A binder for this site on 5-carboxymethyl-2-hydroxymuconate Delta-isomerase has to satisfy several kinds of chemistry at once. Loops and short stretches of helix place leucines and prolines beside amides, hydroxyls and charged groups. Covering the nonpolar parts releases water, but any polar group buried with them needs a new partner. The binder here is a nanobody, and both chains are numbered sequentially, without an antibody numbering scheme.

The target sequence is: MPHLTLEFSDNILEKENLSVLFQQCHELLAQTLPTQISGCKSRALEYKNFYIGDGGTMNAFVHADLKVLPGRPEDLLINAGENIMEILKSHFTESRSKLQLQITLEISALEKTYFKFAG

The starting nanobody is: QVQLVESGGGLVQAGGSLRLSCTASGYDGPVDLLAWYRQAPGKERELVAAIAVGGATYYADSVKGRFTISRDNTKNTVSLQMDSLKPEDTAVYYCNALIIIDEDDGLEDFWGQGTQVTVSS

Co-folded model of the target and the binder:
């Protein structure tokens, strides 16, 4: 059931290996939270039209949004988030060196009214 | 019905050690997350340590390096080895189990009744 959305500005360099990034995140979530790796779903959105801070051409962003069902302890979510942030930092190494990159992560609860079909 | 039974609490002098144990019964298969919480008088219950079925561990900053959590998946037993105990560790310690109860990753949590740990100066 975890849903991970990655959003980034089009000037990010490490776009070709996102499946590797998502695999690492899914493995981490299964190790750190009560969840099943088969329920983890990740996707990415690339923004061609963006404006960051003062509009400097070297400005870039990566924002991750992780949604999980309620019931996981907050301290475990904080720990998972810290580890996901390290995965993000490691993945975007070239963008971090060549751009003014900001990486952010938000973890929030999915609504208790949540429907799933697997057929 | 899932039931949690704690043992191992007691009175100990500062610098001493205690080992807490908890067995989760009434569930076939390994419990997804086993944890220890504690609550001191007048304070909110806090997570002390947790261990996932796969072996990954979490520790609160206040106990890192002093406490060790471990589990036996065959018996669904979780243990907390508490070394270098401080008066600030005085609390009721509760065993907690989180179980995935359906294919939609629904969670149910279960709690023990608690065991007192008292650390005298």
């Amino acid at each position: 059931m975890p849903h991970l959305t990655l959003e980034f500005s089009d000037n990010i360099l490490e776009k070709e290996n996102l499946s590797v990034l998502f695999q690492q995140c899914h493995e981490l979530l299964a190790q750190t939270l009560p969840t099943q790796i088969s329920g983890c779903k990740s996707r990415a959105l690339e923004y061609k039209n963006f404006y960051i801070g003062d509009g400097g051409t070297m400005n870039a962003f990566v924002h991750a949004d992780l949604k999980v069902l309620p019931g996981r302890p907050e301290d475990l979510l904080i720990n998972a988030g810290e580890n996901i942030m390290e995965i993000l930092k490691s993945h975007f190494t070239e963008s971090r060196s060549k751009l003014q990159l900001q990486i952010t992560l938000e973890i929030s609860a999915l609504e208790k009214t949540y429907f799933k079909f697997a057929g | 019905q899932v039931q949690l039974v704690e043992s191992g609490g007691g009175l100990v002098q500062a610098g001493g050690s205690l080992r807490l144990s908890c067995t989760a019964s009434g569930y076939d298969g390994p419990v997804d997350l086993l944890a220890w919480y504690r609550q001191a008088p007048g304070k909110e219950r806090e997570l002390v340590a947790a261990i996932a079925v796969g072996g990954a561990t979490y520790y609160a900053d206040s106990v890192k390096g002093r406490f060790t959590i471990s589990r036996d998946n065959t018996k669904n037993t979780v243990s907390l080895q508490m070394d270098s105990l401080k008066p600030e560790d005085t609390a009721v310690y509760y065993c907690n189990a989180l179980i995935i109860i359906d294919e939609d990753d629904g969670l149910e949590d279960f709690w023990g009744q608690g065991t007192q740990v008292t650390v005298s100066s």

All structures and changes in binding described here are computed, and none has been measured experimentally. Each mutant is compared with the parent, meaning the best design up to that point, and swaps always refer to the nanobody.

In the starting model, CDR1 and CDR2 meet the target around its Gln31, Pro34, Asp75 and Leu76. CDR3 reaches the target's N-terminus, its loops at Pro34 to Gln36 and Gly71 to Pro73, and its Lys116.

The first mutant is D104N/L107F, and its predicted affinity decreases. In the parent's CDR3, Asp104 rests against target Lys116, and Leu107 against target Gly71 and Arg72. The swaps remove a negative charge beside a lysine and put a rigid ring in the leucine's place. Either could be costly, but the mutant has no reliable pose from which to judge.

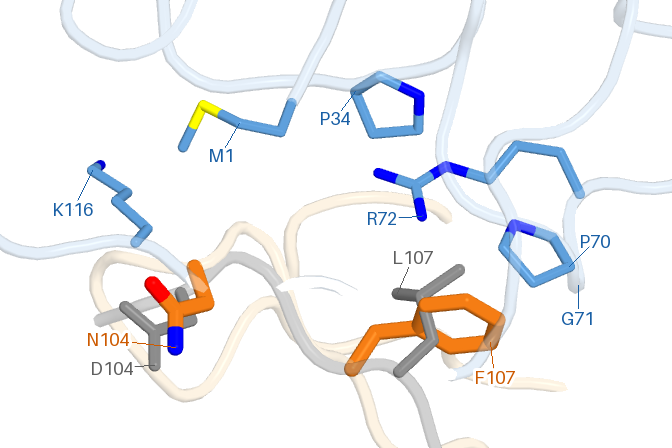
L107F and D104N near target Gly71, Arg72 and Lys116, with old side chains in gray, new ones in orange and target residues in blue. These views use one predicted model apiece and draw its polar contacts as dashes; a bond that most other predictions lack is treated as absent in the text.

With D32Q/Y58E, predicted affinity decreases, and the model cannot place the binder with confidence. Asp32 in CDR1 only grazes target Pro34, whereas Tyr58 in CDR2 lies across target Asp75 and Leu76. Glutamate at 58 would bring like charges together and uncover the leucine, making it the likelier cause.

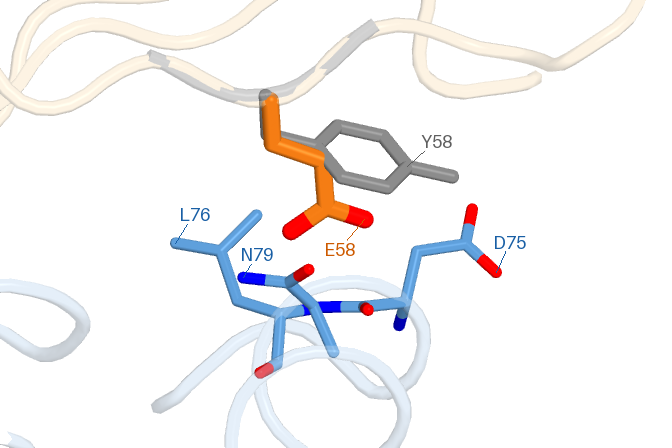
Y58E, laid onto the parent's pose, with target Asp75, Leu76 and Asn79.

L33D/I100M brings a large decrease in predicted affinity. The binder's Leu33, in CDR1, normally covers target Pro34 and Leu76, while its Ile100, in CDR3, meets target Pro34 and Thr35. No dependable pose remains. Methionine at least stays nonpolar, but aspartate would have to shed water against hydrocarbon that offers nothing in return.

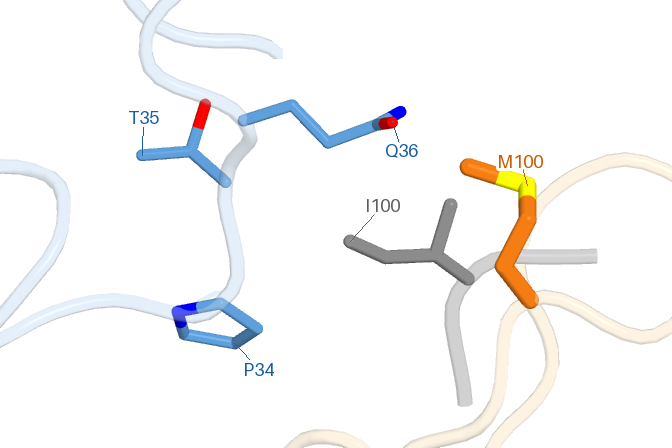
I100M, laid onto the parent's pose, with target Pro34, Thr35 and Gln36.

For L33D/E103I, predicted affinity decreases sharply, again leaving the pose uncertain. Glu103 in CDR3 hydrogen-bonds to target Lys116 through its backbone, which isoleucine could in principle still do. Suspicion therefore falls on the aspartate shared with the previous mutant, although it has not been tested alone.

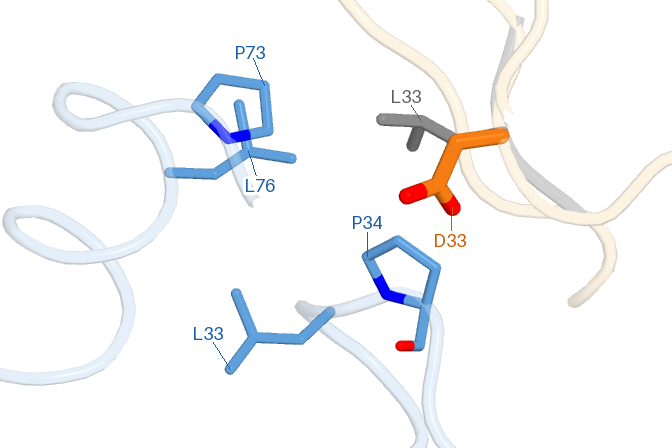
L33D, laid onto the parent's pose, with the target's Leu33, Pro34, Pro73 and Leu76.

D104E/L107D decreases predicted affinity. Glutamate preserves the charge beside target Lys116, but aspartate at 107 gives up the nonpolar surface that lies against target Gly71 and Arg72. A nearby arginine is apparently not enough to justify an acid here, though the lack of a trustworthy pose leaves this an inference.

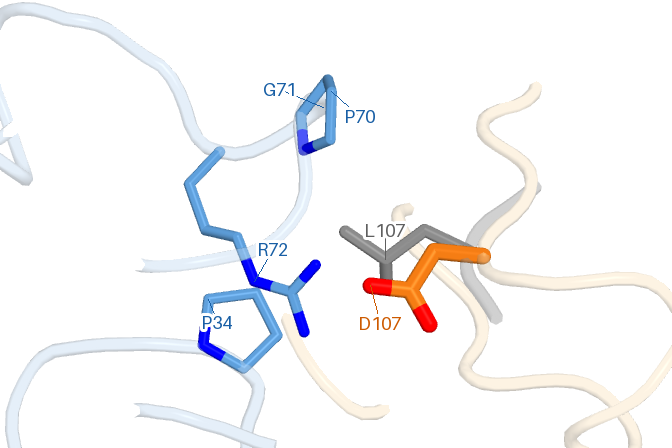
L107D, laid onto the parent's pose, with target Pro34, Pro70, Gly71 and Arg72.

The CDR3 pair L98V/D105M also decreases predicted affinity, and yields no settled pose. Leu98 touches target Pro73, which a shorter valine may not reach. Asp105 hydrogen-bonds to the backbone of target Met1 and to target Thr35 and Gln36, a network that a methionine side chain is poorly equipped to maintain.

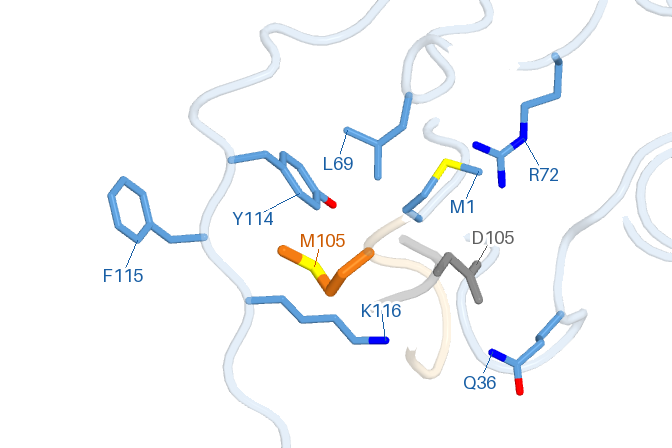
D105M, laid onto the parent's pose, with target Met1, Gln36 and Arg72 among its neighbors.

With G106N/D109E, predicted affinity increases. Neither CDR3 position has a steady contact in the parent, and afterwards Asn106 merely brushes target Leu69 while Glu109 still has none. These contacts hardly explain the gain, although replacing a glycine might steady the loop beside Asp105. Both swaps are carried forward in the new parent.

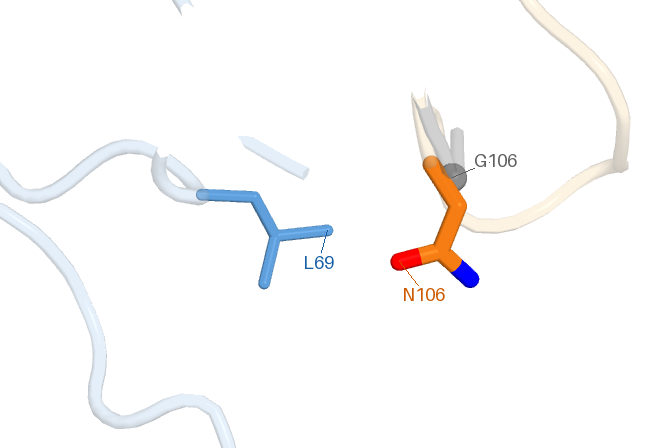
G106N beside target Leu69.

Y58M/D105E decreases predicted affinity. Met58 keeps the tyrosine's contacts with target Asp75, Leu76 and Asn79. Glu105 still hydrogen-bonds to target Met1, Thr35 and Gln36, but loses the salt bridge and backbone hydrogen bond that this parent's Asp105 makes with target Arg72. The binder's Ile100 and Asp102 also let go of target Gln36, while its framework Leu47 gains target Asp75. The extra methylene at 105 may push CDR3 out of register despite the conserved charge.

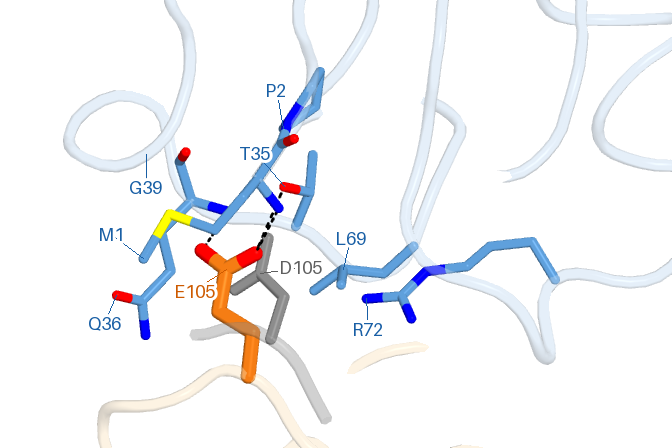
D105E with target Met1, Thr35, Gln36 and Arg72.

L34M/A52M produces a large increase in predicted affinity. In CDR2, Ala52 scarcely reaches target Gln31, whereas Met52 extends over the target's Thr32, Leu33 and Pro34. A long, flexible, nonpolar side chain seems well suited to this previously underused surface, and the gain comes despite the loss of the salt bridge between binder Asp105 and target Arg72. Position 34 in CDR1 has no steady contact before or after, though an indirect contribution is possible. This mutant becomes the parent.

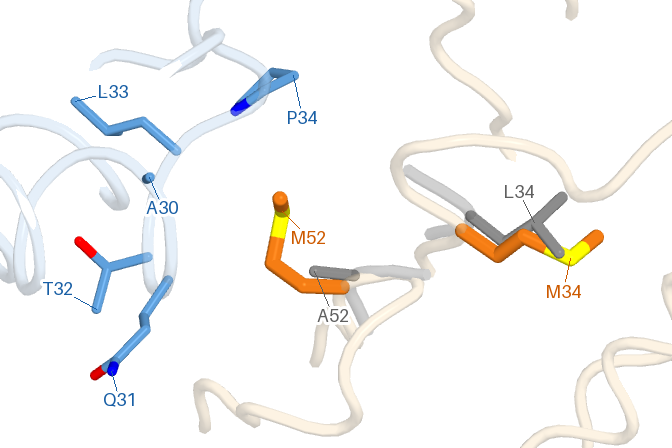
A52M and L34M, with the target's Ala30 to Pro34.

Y58L/N106L leaves predicted affinity essentially unchanged. Leu58 covers target Asp75, Leu76 and Asn79 just as the tyrosine does, suggesting that an aromatic ring is not required. Leu106 gives up the faint contact with target Leu69. Elsewhere, binder Met52 picks up target Gln31 and binder Leu47 leaves target Leu76. The parent is retained.

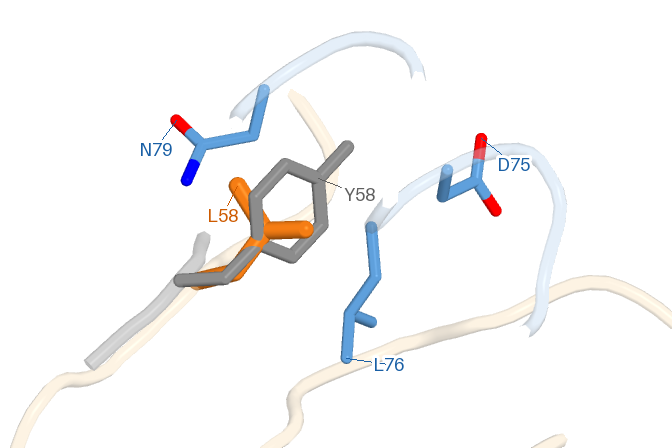
Y58L with target Asp75, Leu76 and Asn79.

For M52V/Y58A, predicted affinity decreases steeply. Val52 touches the target's Gln31, Thr32 and Leu33 but falls short of its Pro34, and Ala58 only skims target Asp75 and Leu76. Binder Leu47 loses target Leu76 too. New contacts from binder Leu33 and Ala56 do not compensate, so CDR2 appears to need bulk at one or both of the swapped positions.

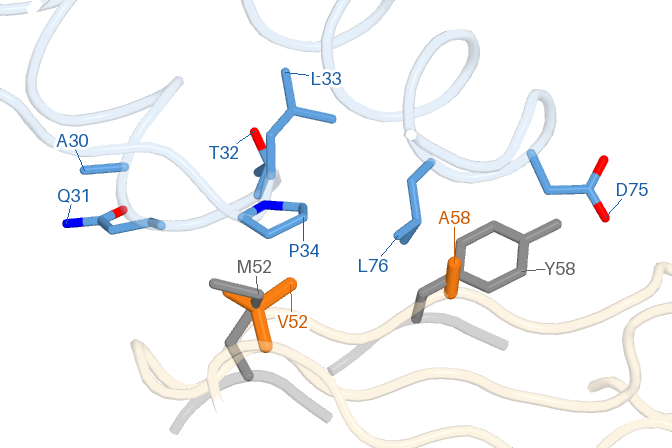
M52V and Y58A with the target's Gln31 to Pro34, Asp75 and Leu76.

Predicted affinity with Y58F/N106L stays about level. Phe58 retains the contacts with target Asp75, Leu76 and Asn79, and Leu106 grazes target Leu69 much as asparagine does, though binder Leu47 again slips off target Leu76. Neither the hydroxyl at 58 nor the amide at 106 seems essential. The swaps are not kept.

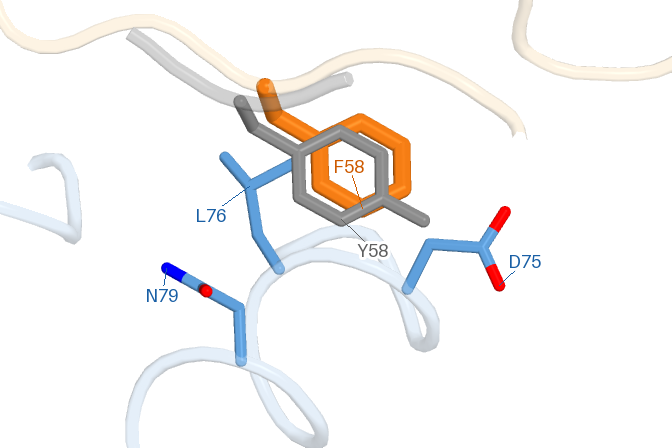
Y58F with target Asp75, Leu76 and Asn79.

L33D/D104A causes a large decrease in predicted affinity, with no credible pose. In this parent, binder Leu33 rests on target Leu76 and binder Asp104 forms a salt bridge with target Lys116, so the swaps remove both a nonpolar contact and a charge pair. Aspartate at 33 has now accompanied a severe predicted loss with three different partner swaps, which strongly suggests that it is unsuitable.

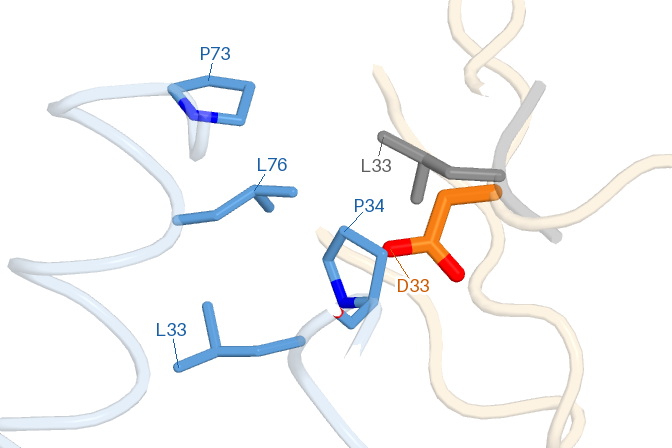
L33D, laid onto the parent's pose, with the target's Leu33, Pro34, Pro73 and Leu76.

With I100Q/E103P, predicted affinity decreases greatly. Gln100 keeps none of the isoleucine's contacts with target Pro34, Thr35 and Gln36, and Pro103 loses the backbone hydrogen bond to target Lys116. Proline lacks an amide hydrogen and restricts the backbone, so it may reshape the loop. The disruption spreads: binder Asp102 loses its bond to target Gln36, and binder Leu33 shifts from target Leu76 to Pro34.

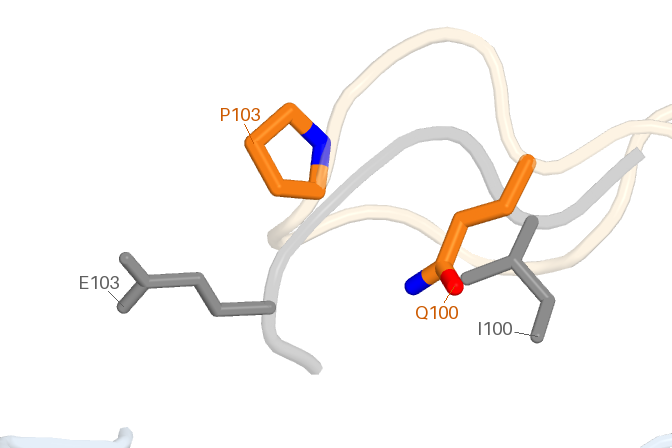
I100Q and E103P, with the parent laid onto the mutant's pose and no target residue close enough to be drawn.

D102Y/L107E decreases predicted affinity by a wide margin. Tyr102 trades a backbone hydrogen bond to target Gln36 for one to Lys116, and lies against target Met1, Thr35 and Gln36. Glu107 forms a salt bridge with target Arg72 and touches Leu69 and Pro70, but abandons the leucine's contacts with target Pro34 and Gly71. Binder Met52, Leu98 and Ile100 lose the target's Leu33, Pro73 and Pro34, respectively, as other contacts form around target Pro73 and Leu76. The new interactions seem to come at the expense of the established nonpolar fit.

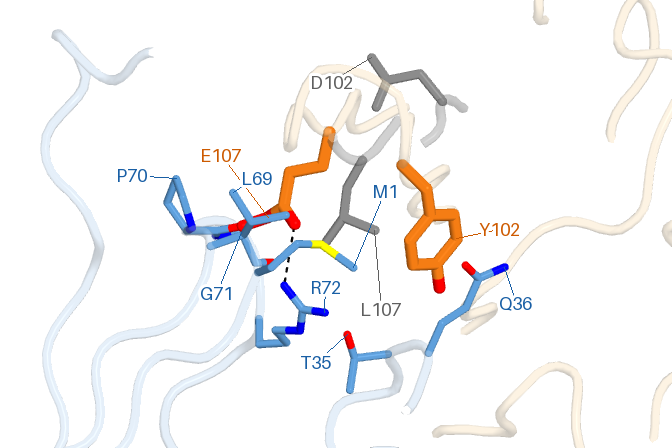
L107E and D102Y with target Met1, Thr35, Gln36, Leu69, Pro70 and Arg72.

G29F/A56V increases predicted affinity. In CDR2, Val56 sits firmly against target Gln31, which alanine only brushes, plausibly covering the nonpolar part of that side chain. Position 29 in CDR1 has no steady contact as either glycine or phenylalanine, but could influence the shape of its loop. The credit cannot be divided, and both swaps pass into the parent.

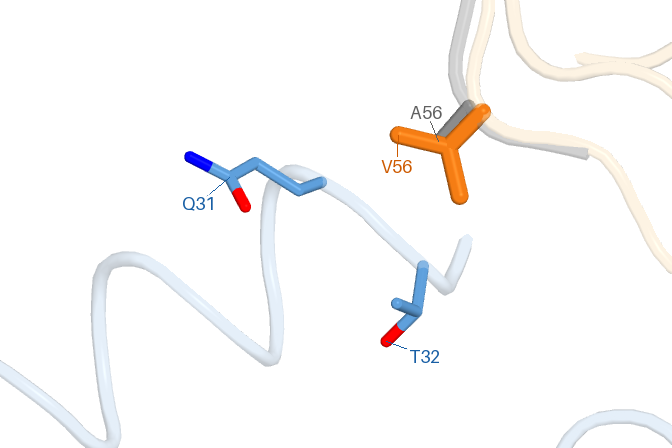
A56V with target Gln31 and Thr32.

The mutant Y58K/D105V shows a large decrease in predicted affinity. Lys58 still touches target Leu76 and Asn79 but loses Asp75, despite their opposite charges. Val105 keeps a backbone hydrogen bond to target Arg72 and a contact with Thr35, yet forfeits the hydrogen bonds to target Met1, Thr35 and Gln36. Binder Ile100 and Asp102 also release target Gln36, as they do with glutamate at 105, suggesting that the aspartate organizes its neighbors.

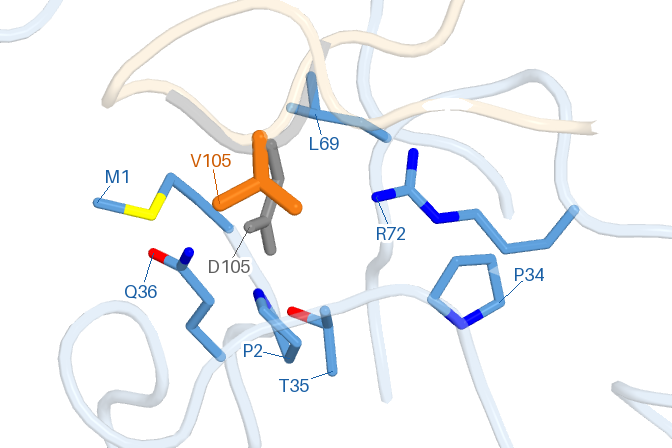
D105V with target Met1, Thr35, Gln36 and Arg72.

V56A/L98I makes little difference to predicted affinity. Ala56 returns to a marginal contact with target Gln31, while Ile98 keeps target Pro73 and adds Pro34. Binder Leu33 also reaches both prolines, and binder Asp105 regains its salt bridge with target Arg72. These gains may offset the smaller side chain at 56, or the valine may simply matter little. The parent stands.

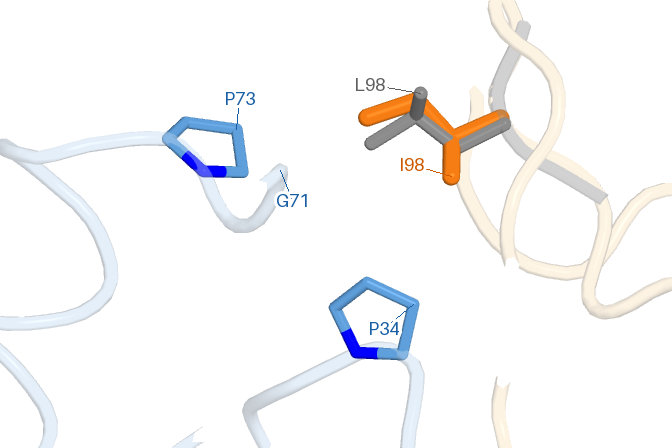
L98I with target Pro34, Gly71 and Pro73.

With V56R/I100L, predicted affinity is roughly unchanged, and neither swap is adopted. Arg56 lies along target Gln31 and Thr32 and hydrogen-bonds to target Gln31 and Asn83. Leu100 holds target Pro34 and Thr35 but not Gln36, and binder Glu103 loses its backbone bond to target Lys116. The new hydrogen bonds may balance those losses, or be worth little where water competes for the same groups.

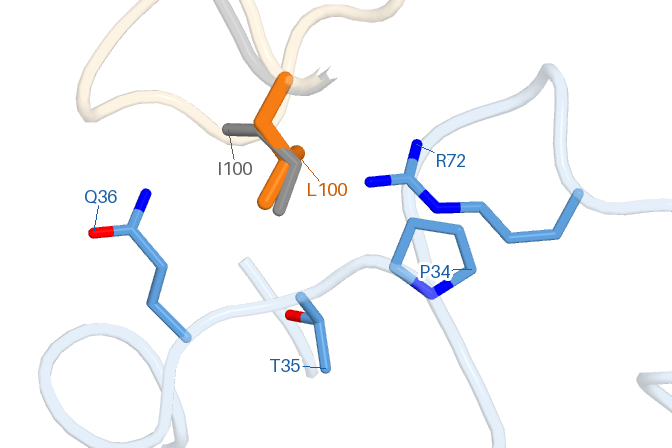
I100L with target Pro34, Thr35, Gln36 and Arg72.

The best design overall therefore carries G29F/L34M/A52M/A56V/G106N/D109E. Its interface is modelled with confidence, and its predicted affinity is far higher than that of the starting nanobody.

Its sequence is: QVQLVESGGGLVQAGGSLRLSCTASGYDFPVDLMAWYRQAPGKERELVAAIMVGGVTYYADSVKGRFTISRDNTKNTVSLQMDSLKPEDTAVYYCNALIIIDEDDNLEEFWGQGTQVTVSS

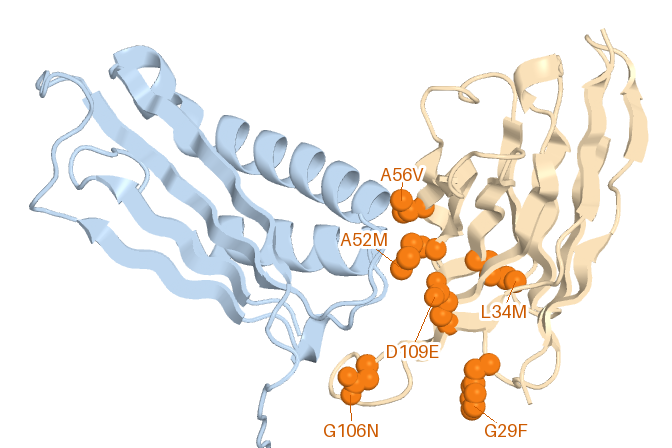
The final complex, with the target in pale blue, the binder in pale orange and side chains that differ from the start as orange spheres.

The predictions favor a binder that covers the target's leucines and prolines with nonpolar side chains and meets its N-terminal region with a closely fitted polar loop. Binder Leu33 and Tyr58, supported by Leu47 and Ala50, cover target Leu76. Position 58 appears to need a large, uncharged side chain, with leucine and phenylalanine serving about as well as tyrosine. Long, nonpolar Met52 spans the target's Gln31 to Pro34, while position 56 is more permissive. In CDR3, leucine or isoleucine suits positions 98 and 100, and leucine suits 107, together covering target Pro34 and the Gly71 to Pro73 loop.

The polar side of the modelled interface centers on binder Asp105, whose short carboxylate side chain fits among target Met1, Thr35 and Gln36. The backbones of binder Asp102 and Glu103 bond to target Gln36 and Lys116, and binder Asp104 pairs with that lysine. Because every swap was made alongside another, these assignments remain inferences. With that limit, the predictions argue against acids at binder positions 33 and 107, either charge at 58, shrinking 52 and 58 together, replacing Asp105, and combining a polar residue at 100 with proline at 103.